A tyrosine on a loop of 5-formyltetrahydrofolate cyclo-ligase from Streptococcus is the landmark of this site, lying where separate helices of a 70-residue minibinder meet the target.

Target sequence: MEKSRVRQNMIVRLKALSPQERQAWSDWACRSICQQVAYQEARTIATFLSMSHELDTRCLIEQALRDGKVVLAPKTYGKGRMVFVPYDPHDLKLSSYGVWEPRSDEAVDPSEIDLIHVPGLAWNEAGYRVGYGGGFYDRYLKDYQGMTVSTIYDFQRCDFIEEEFDQAVREVLCYERNDK

Starting binder sequence: GLTPIEEAEELTKDRPAQTYILVEALDVPDEELKKVLKKFKKYLKELEDDPPDDDEVFKAFKKALKEVRQ

Here is the predicted structure of the unmutated complex.
Amino acid sequence: MEKSRVRQNMIVRLKALSPQERQAWSDWACRSICQQVAYQEARTIATFLSMSHELDTRCLIEQALRDGKVVLAPKTYGKGRMVFVPYDPHDLKLSSYGVWEPRSDEAVDPSEIDLIHVPGLAWNEAGYRVGYGGGFYDRYLKDYQGMTVSTIYDFQRCDFIEEEFDQAVREVLCYERNDK
Amino acid sequence: GLTPIEEAEELTKDRPAQTYILVEALDVPDEELKKVLKKFKKYLKELEDDPPDDDEVFKAFKKALKEVRQ
Repeated sequence: MEKSRVRQNMIVRLKALSPQERQAWSDWACRSICQQVAYQEARTIATFLSMSHELDTRCLIEQALRDGKVVLAPKTYGKGRMVFVPYDPHDLKLSSYGVWEPRSDEAVDPSEIDLIHVPGLAWNEAGYRVGYGGGFYDRYLKDYQGMTVSTIYDFQRCDFIEEEFDQAVREVLCYERNDK
Repeated sequence: GLTPIEEAEELTKDRPAQTYILVEALDVPDEELKKVLKKFKKYLKELEDDPPDDDEVFKAFKKALKEVRQ
């Protein structure tokens, strides 16, 4: 299946989730990540600040803060560059896109990040992703040596052929509500 | 030929603004989106920076959308 068609299809399906379905997925994702040994041992974790159609990461952020973790959020720049900056709910700016991002440029060195919670639109059996089109995470993860996890809805797992320089996520946790 | 949503994707290839534009464009009927993209292409050419800032690219799309819907 062509990546452009996969991307369109996944955005449509994600937008079609009811608030209840999205909440159930989000609560499950929070619990499932918190049960990982990598999470329990992590001091510093990175996650993303969700768009309205995405998994809601607020539960995970709040739980990580209660657990004494350092929580990081992404900030993007031109030419596909991204960094992670400490999450501070009082230091966020709402972009014209409707996405929260940190005002701070105080990037944390990738070697200090124990776990990255990685977003995307689709994942294949080998853990590669179809992302939002900028290549930000594949570029960032090239030299990242820590743990990576994604928490996906069941329809986000699909077939596609990864490209040569794509980076696989180490752990893909899949929410399966329909066949059990 | 490209569908309107595929054209939007191509116009914004390799830019962070693409994702946000696609989220918006998927709510726009194809005939309306064709009109939006015609204006969007015009506004993209008017941007002075090369490459333009992604905030400006997204604003150009929203401007085009607003004008078609007026």

That tyrosine, target Tyr97, meets binder Tyr20 on helix 2 and Asp55 and Phe58 on helix 4. Along a target helix, Arg7 and Lys15 form salt bridges with binder Glu9 and Asp27, respectively. All structures and effects here are computed predictions, unconfirmed by experiment. Each round mutates the reference, meaning the best binder so far.

## Round 1: positions 20 and 55

Tyr20 to Arg with Asp55 to Gln is predicted to be severely damaging. In the reference, Tyr20 rests against target Met51, Tyr97 and Val99, and Asp55 hydrogen-bonds to Tyr97. The variant cannot be placed reliably. A charge may suit that largely nonpolar patch poorly, but either mutation could be responsible.

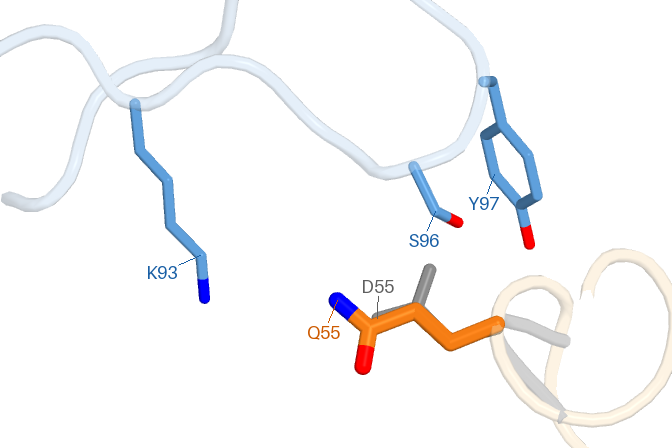
Asp55 to Gln, overlaid on the reference pose, with the old side chain gray, the new one orange and target Lys93, Ser96 and Tyr97 blue. In every panel, a dashed line is a polar contact in that particular model; the text follows the consensus of the predictions, so the two can differ.

## Round 2: position 5

Ile5 to Trp, in helix 1, is predicted to be tolerated, without gain. Either side chain lies against target Gln8. The binder shifts, gaining a backbone hydrogen bond to target Lys79 and losing one to Tyr132, changes that may offset each other.

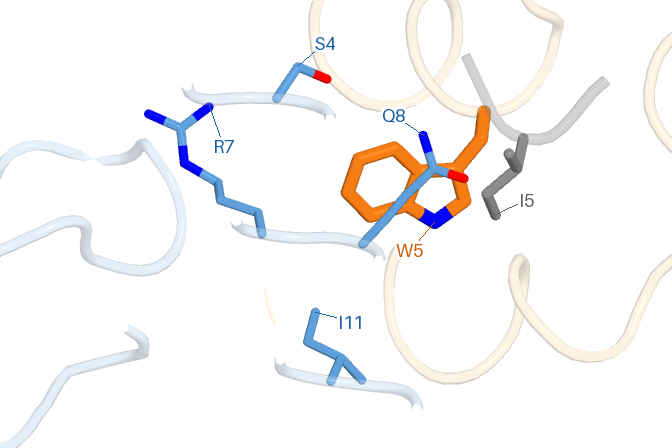
Ile5 to Trp beside target Ser4, Arg7, Gln8 and Ile11.

## Round 3: position 54

Asp54 to Gly, in helix 4, is predicted to be harmless but no better. The aspartate has no steady partner and the glycine only grazes target Tyr97, suggesting that this side chain contributes little.

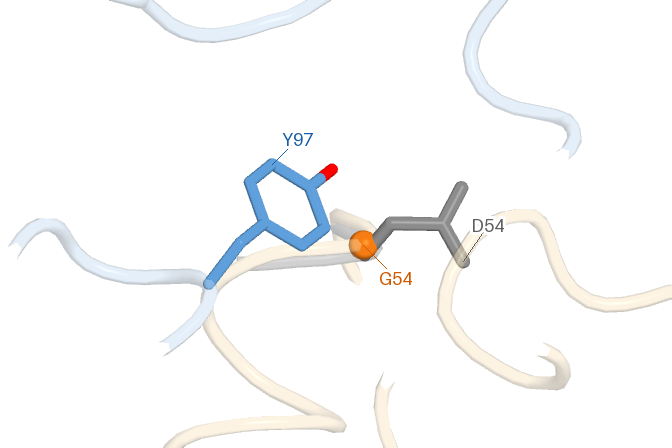
Asp54 to Gly near target Tyr97, with the reference overlaid on the new pose.

## Round 4: position 20

With Tyr20 to Val, the binder is predicted to bind about as tightly as before. Valine keeps target Tyr97 but loses Met51 and Val99. As the pose shifts, binder Thr19 picks up Met51, perhaps compensating for the missing ring. The reference keeps Tyr20.

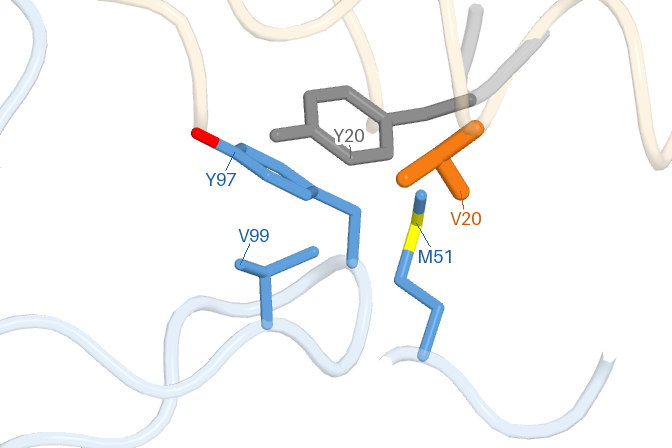
Tyr20 to Val with target Met51, Tyr97 and Val99.

## Round 5: position 6

Glu6 to Ser is predicted to be neutral and is not kept. Helix 1 gives up only a glancing contact with target Gln8, which probably matters little.

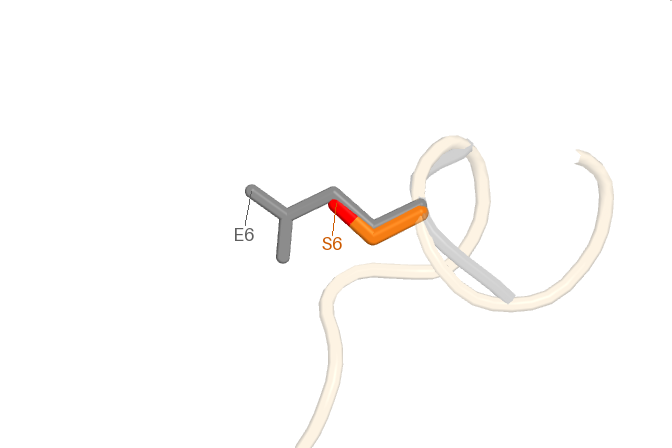
Glu6 to Ser, overlaid in the new pose, with no target residue near enough to draw.

## Round 6: position 54

Asp54 to Glu is predicted to make no real difference. The longer acid just reaches target Tyr97, and binder Asp55 settles against Ser96, as it does with glycine here. The starting design remains the reference.

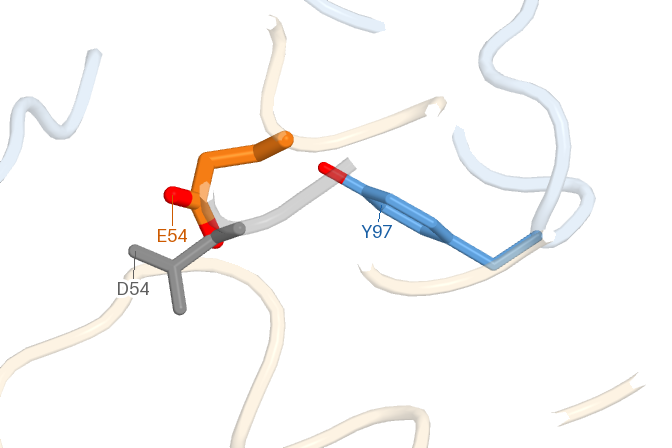
Asp54 to Glu near target Tyr97.

## Round 7: position 51

Pro51 to Asp is predicted to be helpful and enters the reference. Neither residue in this binder loop holds a steady contact with the target, so the contacts do not explain the gain. Removing proline's ring may let the loop relax.

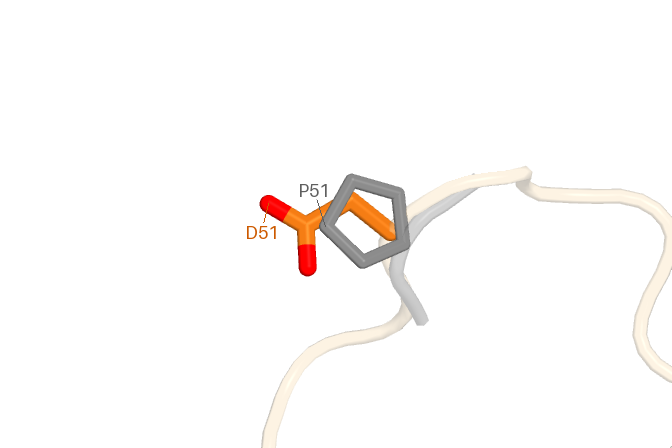
Pro51 to Asp, overlaid in the new pose, with no target residue within drawing range.

## Round 8: positions 22 and 59

Leu22 to Thr with Lys59 to Gly is predicted to be tolerated, leaving the reference unchanged. On helix 2, threonine brushes target Gln8 and Ile11, where leucine brushes only Gln8. On helix 4, glycine drops a faint contact with target Ser96. Both positions appear peripheral in this pose.

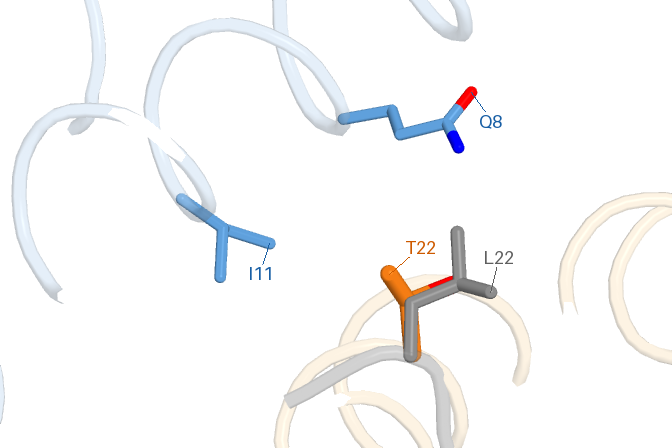
Leu22 to Thr beside target Gln8 and Ile11.

## Round 9: positions 23 and 55

Val23 to Asp with Asp55 to Ile is predicted to be harmful. Val23, in helix 2, sits against target Ile11 and His53 and hydrogen-bonds through its backbone to Lys15, while Asp55 skims Ser96 and Tyr97. The variant has no dependable pose. Burying a carboxylate beside Ile11 could be costly, though the mutations are not separated.

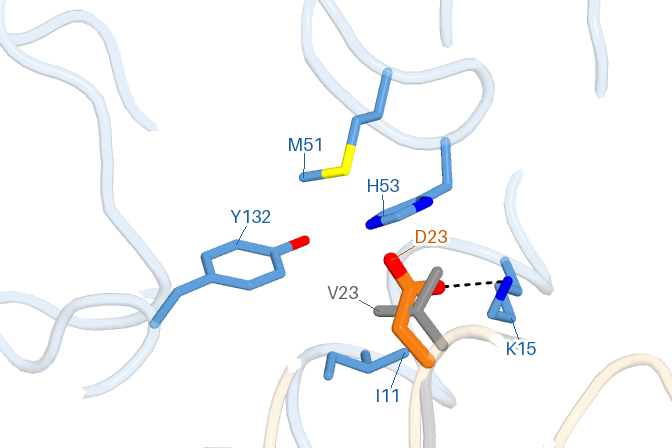
Val23 to Asp among target Ile11, Lys15, Met51, His53 and Tyr132.

## Round 10: position 26

With Leu26 to Phe, the binder is predicted to bind far more weakly. Leucine, on helix 2, fits against Ile11, Val12 and Lys15 of the target helix, whereas phenylalanine leaves the binder's placement uncertain. Both are hydrophobic, so the rigid ring's bulk is the likelier problem.

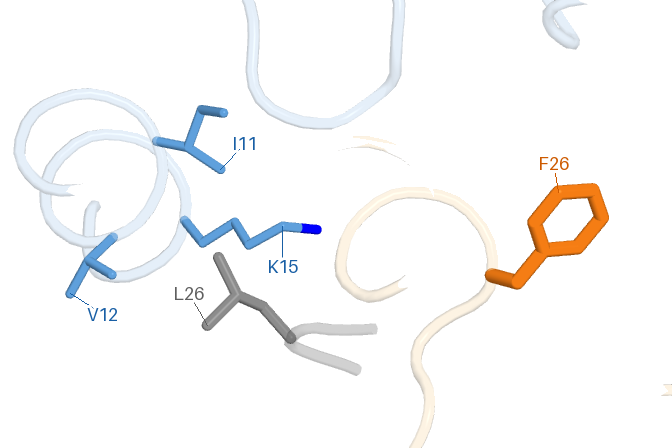
Leu26 to Phe, overlaid on the reference pose, with target Ile11, Val12 and Lys15.

## Round 11: positions 9 and 20

Glu9 to Lys with Tyr20 to Met is predicted to be very damaging. In this reference, Glu9 on helix 1 lightly touches target Ser4, Arg5 and Gln8, and Tyr20 leans on Tyr97 and Tyr132. No convincing complex emerges. Since position 20 tolerates valine, repulsion between lysine and the basic target helix is a plausible, unproven cause.

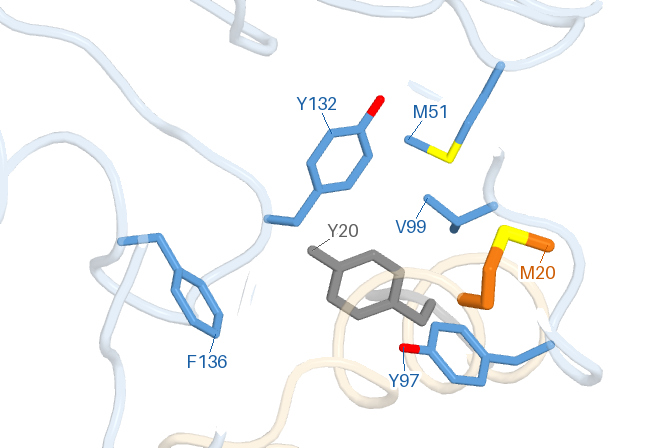
Tyr20 to Met among target Met51, Tyr97, Val99, Tyr132 and Phe136.

## Round 12: position 19

With Thr19 to Lys, in helix 2, the binder is predicted to bind far more tightly and becomes the reference. Threonine contacts target Arg7 and Tyr132, hydrogen-bonding to the latter's backbone. Lysine instead lies against Met51 and Tyr132, which probably suit its long hydrocarbon stem.

The pose also shifts: binder Ile5 meets target Gln8, Glu9 pairs with target Arg7, and Asp14 forms a backbone hydrogen bond with target Lys79. The benefit may come partly from this wider reseating.

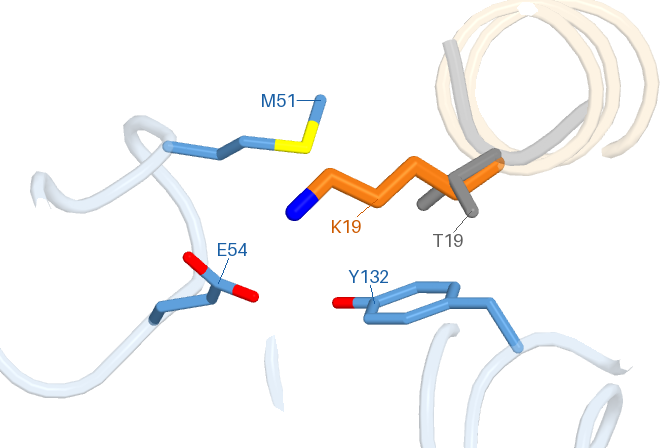
Thr19 to Lys, overlaid in the new pose, with target Met51, Glu54 and Tyr132.

## Round 13: positions 14 and 26

Asp14 to Gly with Leu26 to Val is predicted to be advantageous, and both carry forward. Loop position 14 loses its salt bridge to target Arg139, but its backbone now hydrogen-bonds to Gly80 as well as Lys79. Valine retains leucine's contacts with target Gln8 and Ile11. Glycine's flexibility may help the loops pair, although neither mutation is tested alone.

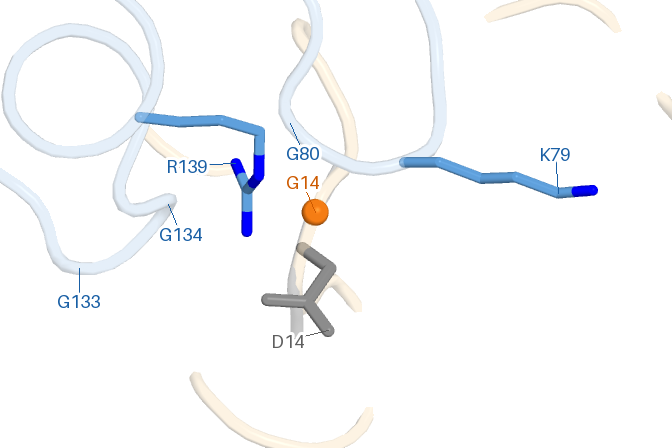
Asp14 to Gly with target Lys79, Gly80, Gly133, Gly134 and Arg139.

## Round 14: positions 9 and 22

Glu9 to Asp with Leu22 to Gly is predicted to be strongly harmful. Glu9 now hydrogen-bonds to target Ser4 and pairs with Arg7, while Leu22 scarcely reaches Tyr132. The variant finds no trustworthy position. Aspartate may be too short for those partners, glycine may destabilize helix 2, or both.

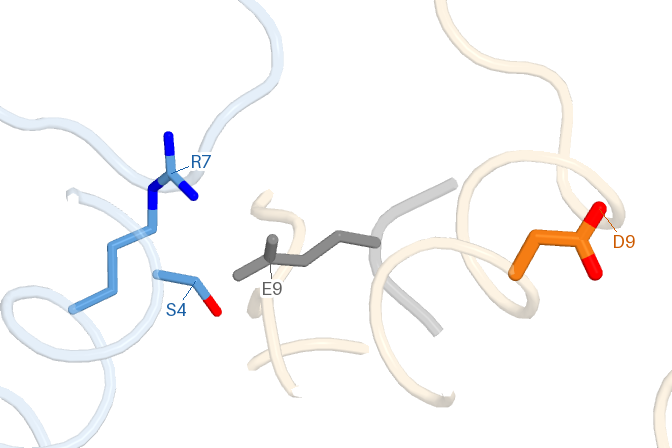
Glu9 to Asp, overlaid on the reference pose, with target Ser4 and Arg7.

## Round 15: positions 15 and 23

Carrying Arg15 to Leu and Val23 to Glu, the binder is predicted to bind more weakly. Loop position 15 stays marginal, near target Phe136. Glu23 keeps valine's contacts and adds a salt bridge to target Lys15, but packing on target Ser4, Val99 and Gly133 is lost elsewhere. The new ion pair may not repay the cost of removing water from an acid beside Met51, though Leu15 could also contribute.

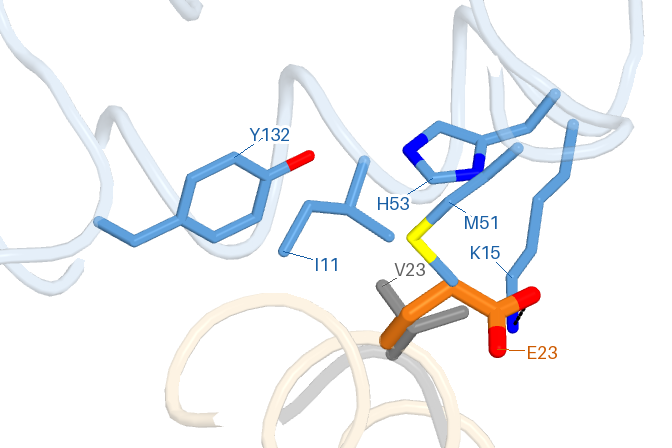
Val23 to Glu among target Ile11, Lys15, Met51, His53 and Tyr132.

## Round 16: positions 15 and 54

Arg15 to Asn with Asp54 to Gly is predicted to be helpful, and both join the reference. Before and after, these positions only graze target Phe136 and Tyr97, respectively, so their own contacts offer no explanation. Elsewhere, binder Val23 gains target Ile11 and Asp51 gains target Lys79, while Lys19 loses a salt bridge to target Glu54. Gly54 alone is neutral in round 3, but the different background prevents crediting Asn15.

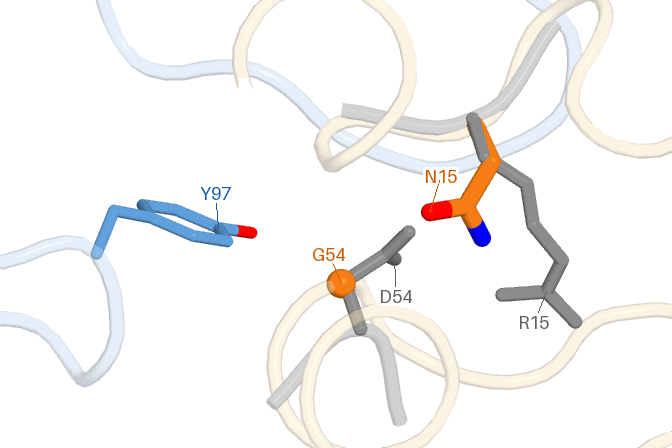
Arg15 to Asn and Asp54 to Gly, with target Tyr97.

## Round 17: positions 20 and 23

Tyr20 to Phe with Val23 to Thr is predicted to be harmless, without displacing the reference. Phenylalanine still covers target Met51, Tyr97 and Val99, suggesting that the hydroxyl is dispensable. Threonine, shaped much like valine, loses target Ile11 but keeps Met51, His53 and the backbone hydrogen bond to Lys15.

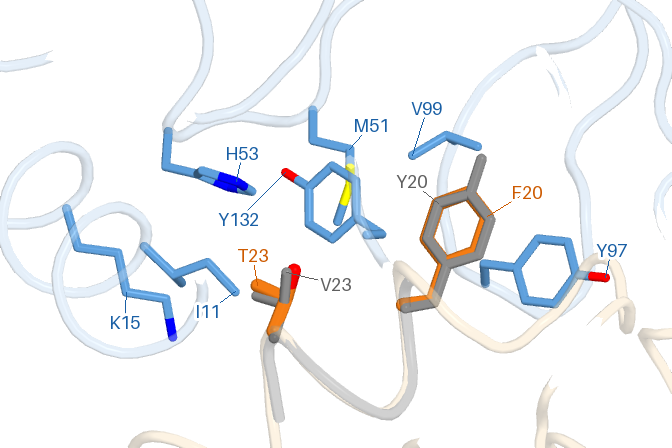
Tyr20 to Phe and Val23 to Thr with target Ile11, Lys15, Met51, His53, Tyr97, Val99 and Tyr132.

## Round 18: positions 19 and 27

Lys19 to Trp with Asp27 to Leu is predicted to be highly damaging. Tryptophan keeps target Tyr132 but trades Met51 for Ile11, Glu54 and Leu121. Further along helix 2, Leu27 touches target Lys15 without the salt bridge, and binder Val23 loses its hydrogen bond to that lysine. Crowding at position 19 or the loss of polar partners for Lys15 could each account for the drop.

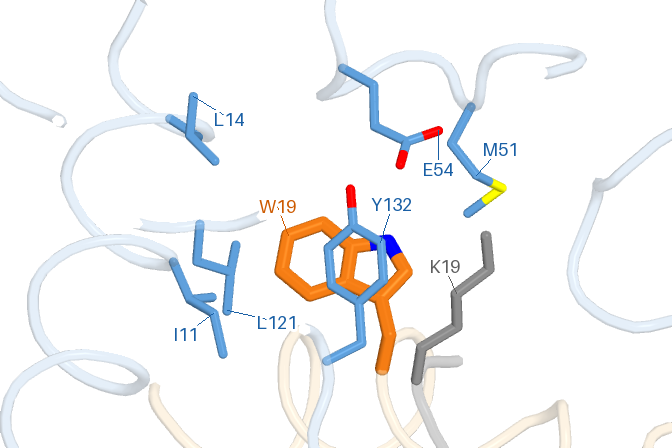
Lys19 to Trp among target Ile11, Leu14, Met51, Glu54, Leu121 and Tyr132.

## What the predictions favor

The best design is that of round 16, predicted to bind far more tightly than the start. It carries Asp14 to Gly, Arg15 to Asn, Thr19 to Lys, Leu26 to Val, Pro51 to Asp and Asp54 to Gly.

Final binder sequence: GLTPIEEAEELTKGNPAQKYILVEAVDVPDEELKKVLKKFKKYLKELEDDDPDGDEVFKAFKKALKEVRQ

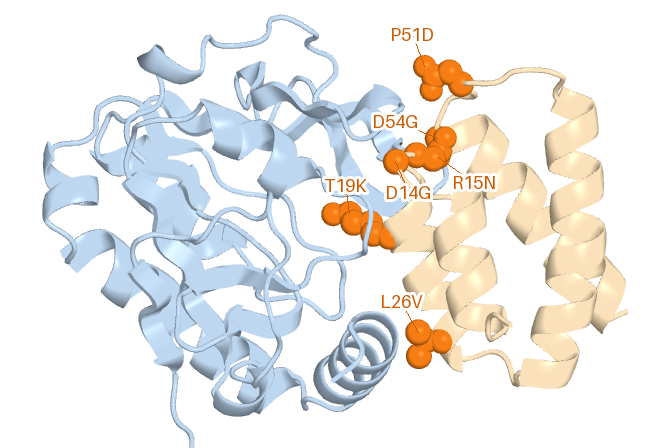
The final complex, with the target pale blue, the binder pale orange and side chains that differ from the start as orange spheres.

Binder helix 2 carries the center of the interface. The predictions favor lysine at 19 against target Met51 and Tyr132, the largest gain from a single mutation. They accept tyrosine, phenylalanine or valine at 20 against target Tyr97, and favor a small, uncharged, branched residue at 23 and valine or leucine at 26 against target Ile11.

Around that center, the favored design pairs Glu9 and Asp27 with target Arg7 and Lys15, bonds the Gly14 backbone to target Lys79 and Gly80, and rests Phe58, never varied, on target Ser96 and Tyr97. Aspartate is preferred to proline at binder position 51, while 5, 6, 54 and 59 tolerate the substitutions tried.

The clearest thing to avoid is phenylalanine at 26. On evidence from paired mutations only, the predictions also disfavor acids at 23, arginine or methionine at 20, shortening Glu9 or reversing its charge, glycine at 22, replacing Asp55, and tryptophan at 19 combined with loss of the acid at 27.